Scientist: The target is an arsenate reductase family protein: MTITIYHNPRCSKSRETLALAEAIASNQQRQLIVVEYLKQPLNEDELRHLWQQTGESLDAFVRTSEEEFATNNLSLADADKVFSAMAVAPKLMQRPVVVVDGRAVICRPPEKIHSLFAEAV

The starting nanobody, numbered sequentially along its chain, is: QVQLQESGGGLVQPGGSLRLSCAASGLTSSITRMGWFRQAPGKEREFVAMIHLDDGITDYADSVKGRFTISRDNGKNTVYLQMDSLKPEDTAVYYCAAIWYPRVGRGYLLQSISWGQGTQVTVSS

A model of the two together, with the target as the first chain:
């Protein structure tokens, strides 16, 4: 079983989540994959799939405060345009995102990572 | 292969100080991060402090901020954890970690980690 983190090293919440993931990976003997998505951007289909795995509304997945949201005239009502823009301006994506077994969590705060490993009540 | 040698643990009174050391040897040139984790009895291993070897950025768990300081000896592959204002809650086995990320495809990095054997820190009157 693999833990994947979409990581921005310049983001303190992303670094803190990575440190939590490293402890979990060791405790549970899991592989940890790190994707530096700003250096290796996801394409539109990968972004849409990742968003779907979160189960969150699009406004949680998109950083609407970024300049590129306004300069591209984006609207959360037009998700296809948002994903097309995000593929070329990856800092529009909220971070960090952690994926385990087809479920994803946006780890803001970082402690939300633990919800990927708790059994449902 | 990377080998880690920890030292500096011990018994100390509340409010006291200890300094942990961790020396890395072997294939050390690819190590990107070194740091400390701890494990108290009956608990899972948890993050304490990390230093990024390229740019010196440090990160700390909230529970130790302002009390612990991680540092590195630039002439050696050695990191230190200065632990001040120690509390009974800091009692744990402290593990050094050396971490690097080999590339395994299109921008995917596989985390690789070496652990030290651990050094016991006990804070008790």
């Amino acid at each position: 079983m693999t833990i994947t983190i979409y990581h921005n090293p310049r983001c303190s919440k992303s670094r803190e989540t990575l440190a939590l993931a490293e402890a979990i990976a060791s405790n549970q003997q899991r592989q940890l994959i790190v994707v530096e998505y700003l250096k290796q951007p996801l394409n539109e289909d990968e972004l849409r799939h990742l968003w779907q795995q979160t189960g969150e509304s699009l406004d949680a997945f998109v950083r609407t405060s970024e300049e590129e949201f306004a300069t591209n005239n984006l609207s959360l009502a037009d998700a296809d345009k948002v994903f097309s823009a995000m593929a070329v301006a990856p800092k529009l994506m909220q971070r960090p995102v952690v994926v385990v077994d087809g479920r994803a969590v946006i780890c803001r705060p970082p402690e939300k990572i633990h919800s990927l490993f708790a059994e449902a009540v | 292969q990377v080998q880690l040698q920890e030292s500096g643990g011990g018994l100390v009174q509340p409010g006291g100080s200890l300094r942990l050391s961790c020396a890395a040897s072997g294939l050390t040139s690819s190590i990107t991060r070194m740091g400390w984790f701890r494990q108290a009895p009956g608990k899972e291993r948890e993050f304490v402090a990390m230093i990024h070897l390229d740019d010196g950025i440090t990160d700390y768990a909230d529970s130790v901020k302002g009390r612990f300081t991680i540092s590195r000896d630039n002439g050696k592959n050695t990191v230190y954890l200065q632990m001040d204002s120690l509390k009974p809650e800091d009692t744990a086995v402290y593990y050094c970690a050396a971490i690097w990320y080999p590339r395994v495809g299109r921008g995917y990095l596989l985390q690789s980690i070496s652990w030290g054997q651990g050094t016991q820190v006990t804070v008790s009157s």

Colleague: All the structures and binding effects we discuss are computed, not measured.

Scientist: The first candidate is I99D, in CDR3, where Ile99 grazes the target's Glu22. Does it compromise binding relative to the starting design?

Colleague: Yes, severely, in the prediction. No reliable pose emerges, so the new contacts are unknown. Placing a carboxylate beside that glutamate may cause repulsion.

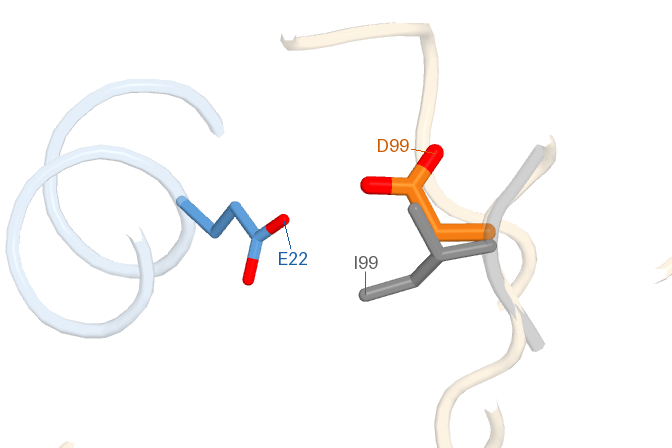
I99D overlaid on the earlier pose near target Glu22, with the old side chain gray, the new one orange and the target blue. Only one of the repeated predictions is pictured each time, with dashes for its possible hydrogen bonds; only those that persist from model to model count as bonds in the text.

Scientist: Gly105, also in CDR3, has no lasting target contact. Briefly, what does G105P do to binding?

Colleague: It's predicted to improve it, and this becomes the baseline. Proline makes no lasting contact either, so contacts don't explain the gain. Its ring may restrict the loop to a useful shape.

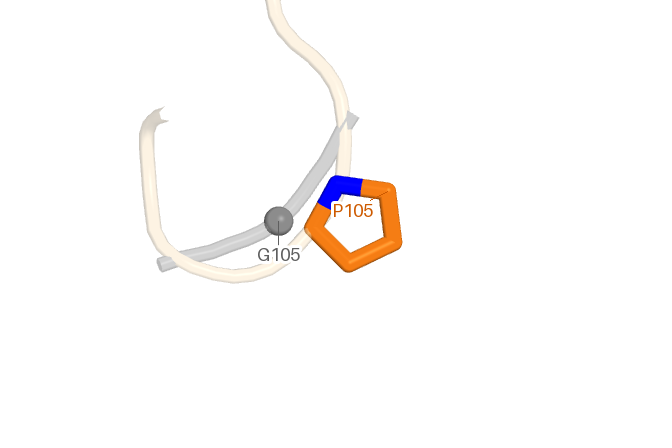
G105P, with no target residue near enough to draw.

Scientist: CDR3's Gly107 brushes target Gln40. With G107I, would the complex be more or less stable?

Colleague: Far less stable, as modelled. Isoleucine finds no steady partner, and the pose shifts. Binder Phe37 and Phe47 gain helix contacts, but binder Arg106 loses its salt bridge to target Glu46, and packing on target Leu18 and Val34 is reduced. The loop probably cannot accommodate this side chain.

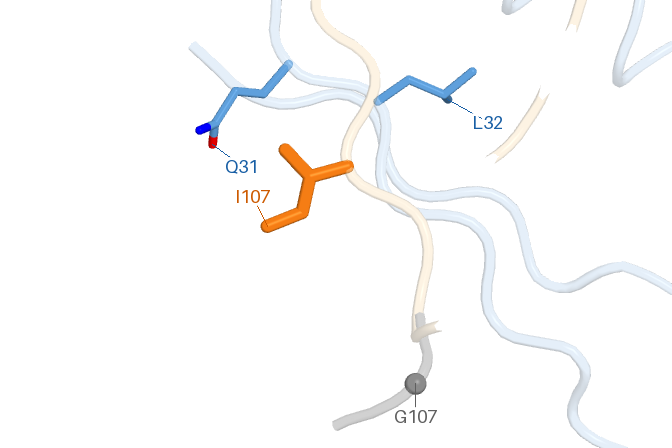
G107I near target Gln31 and Leu32, with the old binder overlaid on the new pose.

Scientist: Leu109 in CDR3 forms a backbone hydrogen bond with target Val34 and rests against Val34 and Glu36. Does L109I impair binding?

Colleague: Yes, predicted binding is badly impaired. Isoleucine moves to target Gln31 and Ile33, while binder Tyr108 takes over the backbone bond. Branching closer to the backbone may make the loop slip along the target's strand.

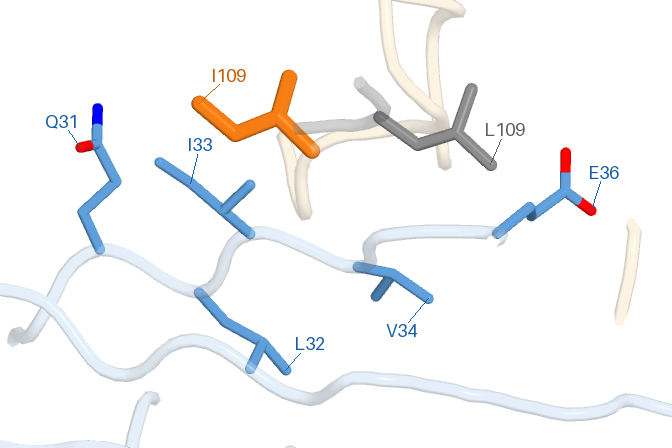
L109I with target Gln31, Leu32, Ile33, Val34 and Glu36.

Scientist: Is binding enhanced by L109Y, replacing that same leucine against target Val34 and Glu36?

Colleague: No, it's predicted to be greatly diminished. Tyrosine retains the backbone bond and both packing partners, so the contacts leave this unexplained.

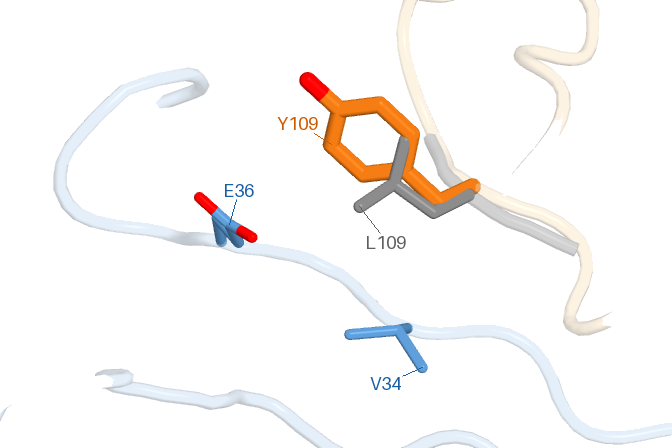
L109Y beside target Val34 and Glu36.

Scientist: In CDR1, Arg33 lies against target Leu18 and forms a salt bridge with Glu22. Does R33I compromise binding relative to the baseline?

Colleague: No, computed binding roughly matches it, and the baseline stays. Isoleucine loses both contacts, but binder Met50 meets target Ala19 and binder Gln111 hydrogen-bonds to target Glu22, which may compensate.

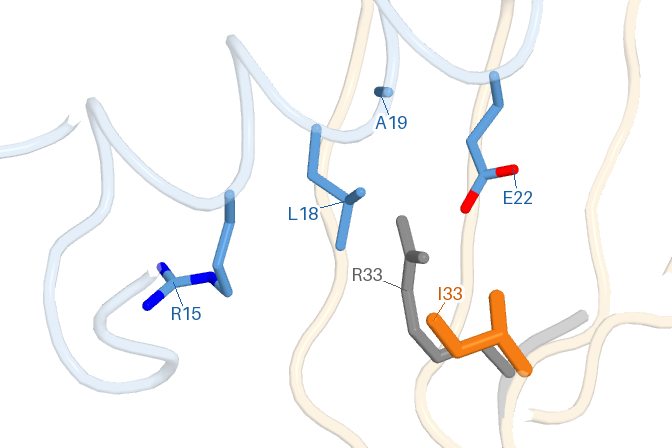
R33I with target Arg15, Leu18, Ala19 and Glu22.

Scientist: Asp59 in CDR2 sits against target Arg15 and pairs with its charge. In brief, D59G and binding?

Colleague: A large predicted loss. Glycine holds no target contact. Binder Tyr108 picks up target Gln40, but framework Phe37 and Phe47 lose target Ala23 and Ala19, respectively. The salt bridge may help anchor the binder on this helix.

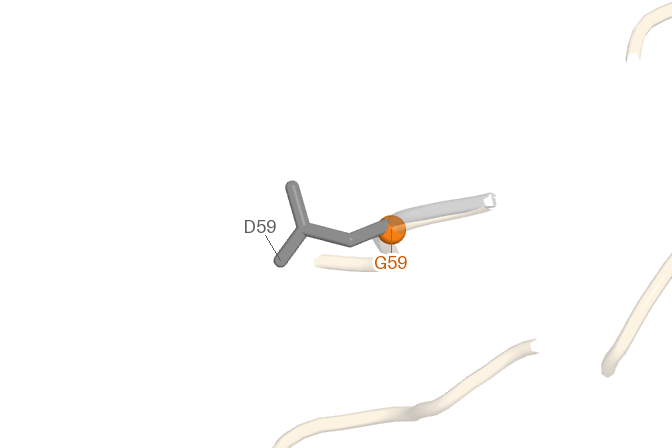
D59G, with the old binder overlaid on the new pose and no target residue close enough to show.

Scientist: CDR3's Tyr101 hydrogen-bonds to target Glu22 and leans on Val34. Would Y101A make the complex more or less stable?

Colleague: Less stable, by the prediction. Alanine reaches neither. Binder Gln111 picks up both interactions, and binder Ile113 replaces it in packing against target Glu22. That apparently falls short of a tyrosine spanning helix and strand.

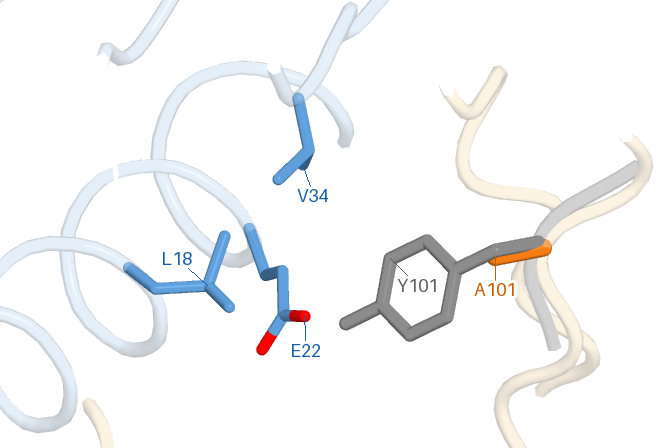
Y101A with target Leu18, Glu22 and Val34.

Scientist: Back to Leu109, against target Val34 and Glu36. Does L109A impair binding?

Colleague: Yes, modelled binding drops sharply. Alanine keeps the backbone bond but loses the packing, and binder Leu110 loses target Ile33. Taken with isoleucine and tyrosine, this suggests that leucine's particular shape matters.

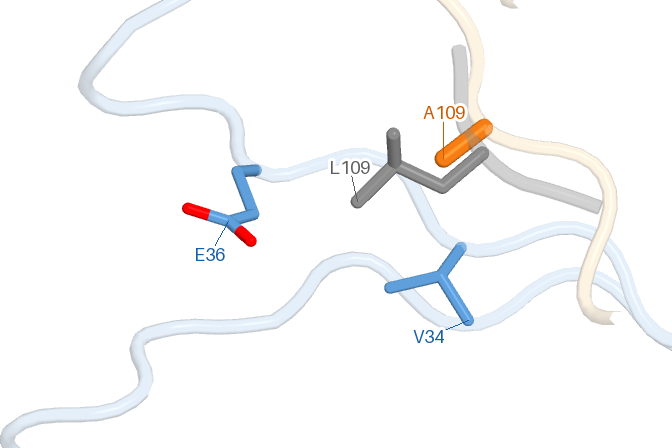
L109A beside target Val34 and Glu36.

Scientist: Is binding enhanced by D59Y, replacing the aspartate paired with target Arg15?

Colleague: No, it's expected to be much diminished. The pose is too uncertain to assign contacts, but a neutral ring cannot supply the salt bridge, which is a plausible cause.

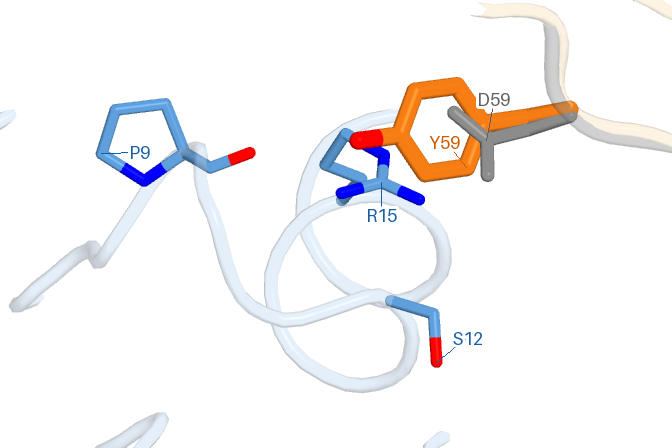
D59Y overlaid on the earlier pose, with target Pro9, Ser12 and Arg15.

Scientist: R33K replaces the arginine touching target Leu18 and Glu22. Does that compromise binding?

Colleague: No, it's a predicted improvement, and it joins G105P in the baseline. Lysine keeps the salt bridge to target Glu22 and gives up Leu18. Since isoleucine is tolerated, the charge seems helpful but dispensable, and lysine may deliver it with an easier fit than arginine.

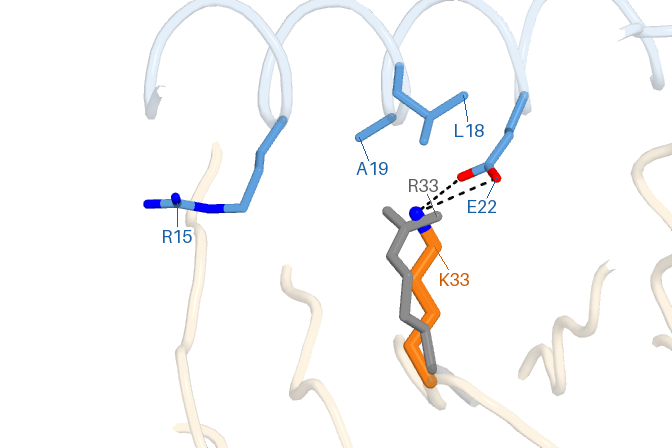
R33K with target Arg15, Leu18, Ala19 and Glu22.

Scientist: Returning to Gly107, which skims target Gln40: in short, what does G107S do to binding?

Colleague: It impairs predicted binding heavily. Serine makes only glancing contact with target Val34, Val35 and Gln40. Binder Leu109 and Leu110 lose target Glu36 and Ile33, respectively, and binder Trp115 loses a hydrogen bond to target Ser26. Even a small side chain is costly, perhaps because the loop needs glycine's backbone freedom.

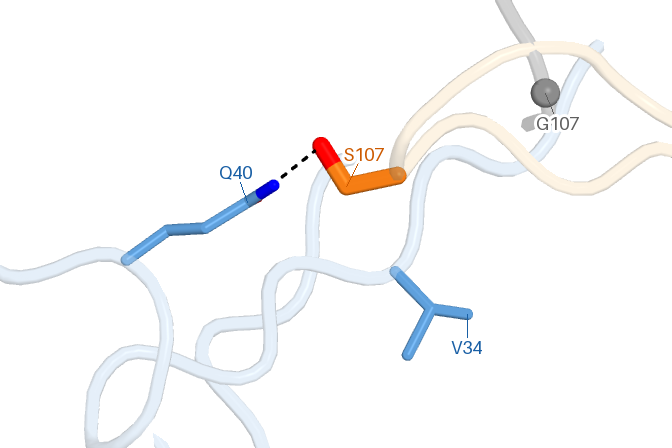
G107S near target Val34 and Gln40, with the old binder overlaid on the new pose.

Scientist: Val104 in CDR3 has no consistent target partner. If V104D went in, would the complex be more or less stable?

Colleague: Less stable, as computed. Aspartate just reaches target Ile33. A charge near that hydrophobic side chain may be unfavorable, though so faint a contact is thin evidence.

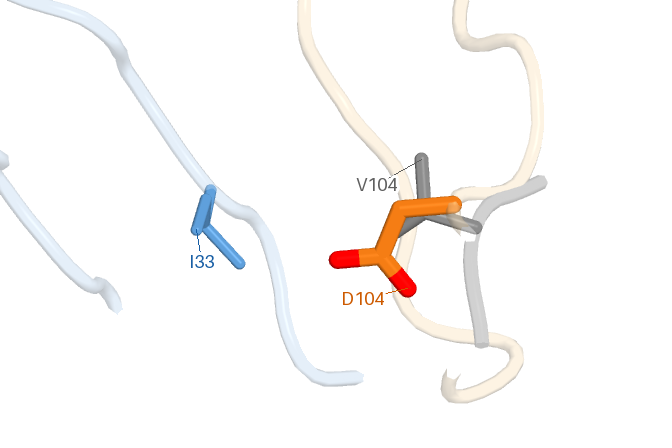
V104D beside target Ile33.

Scientist: CDR3's Tyr108 lies across target Ile33 and Val35. Does Y108K impair binding?

Colleague: No, predicted binding is left about intact, and the baseline keeps tyrosine. Lysine covers the same residues, its hydrocarbon stem probably standing in for the ring.

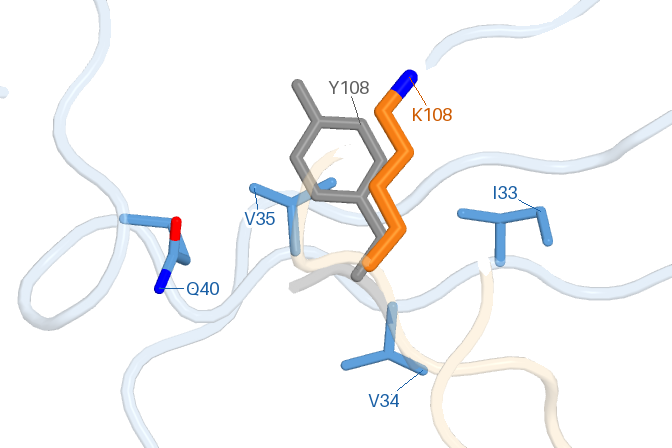
Y108K with target Ile33, Val34, Val35 and Gln40.

Scientist: Ile57 in CDR2 nestles against target Arg15. Is binding enhanced by I57F?

Colleague: No, it's strongly diminished in the prediction. Phenylalanine makes no steady contact, and packing is lost between binder Asp59 and target Arg15, binder Ile99 and target Glu22, and binder Leu110 and target Ile33. The bulkier ring may unseat the wider interface.

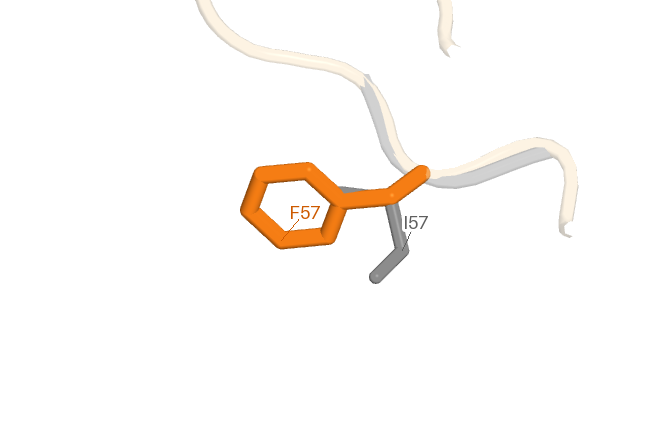
I57F, with the old binder overlaid on the new pose and no target residue within drawing range.

Scientist: And D59L, again replacing target Arg15's salt-bridge partner? Does it compromise binding relative to the baseline?

Colleague: Yes, computed binding is far weaker. Leucine only brushes target Arg15, Glu16 and Ala19, while binder Ile57, Ile99 and Leu110 each lose packing. With glycine and tyrosine also faring badly, the missing negative charge is the likely common cause.

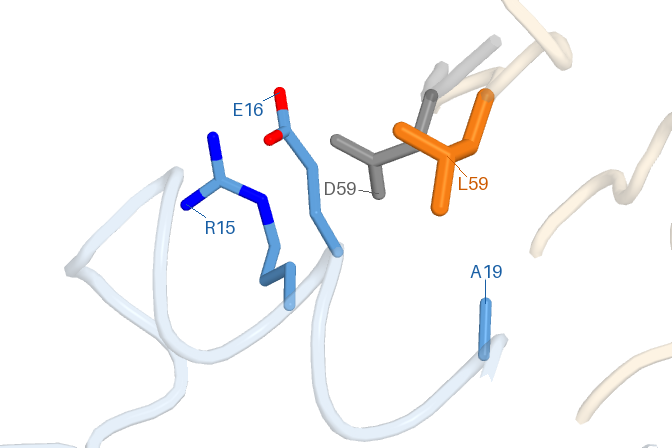
D59L with target Arg15, Glu16 and Ala19.

Scientist: Which design comes out best?

Colleague: The one carrying R33K+G105P. It is predicted to bind better than the start, with a confidently modelled interface: QVQLQESGGGLVQPGGSLRLSCAASGLTSSITKMGWFRQAPGKEREFVAMIHLDDGITDYADSVKGRFTISRDNGKNTVYLQMDSLKPEDTAVYYCAAIWYPRVPRGYLLQSISWGQGTQVTVSS

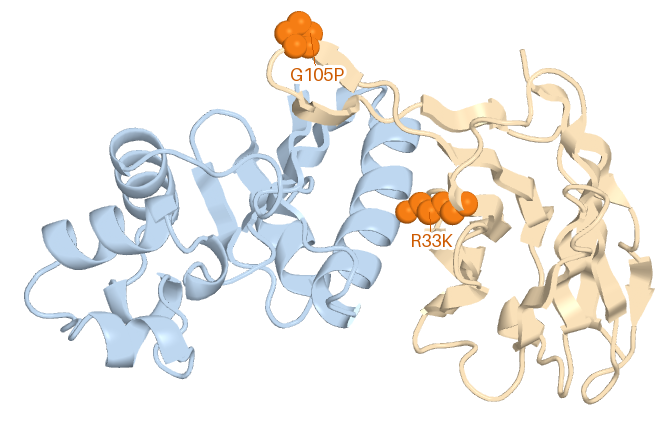
The final complex, with the target pale blue, the binder pale orange and the R33K and G105P side chains as orange spheres.

Scientist: So what does this target want from a binder?

Colleague: Along the target's helix, the predictions favor complementary charges: binder Asp59 for target Arg15, with binder Ile57 packed alongside, and binder Lys33 for target Glu22. The first pairing appears much harder to replace. Binder Tyr101 links that helix to the neighboring strand.

Along the strand, they favor backbone pairing through binder Leu109 and Gln111, with leucine's shape preferred at 109. Binder position 108 accepts either tyrosine or lysine for packing, while Gly107 and Pro105 probably support the loop's shape.

They argue against aspartate at binder positions 99 and 104, phenylalanine at 57, removing the charge at 59, trimming Tyr101, adding a side chain at 107, and treating isoleucine as interchangeable with Leu109.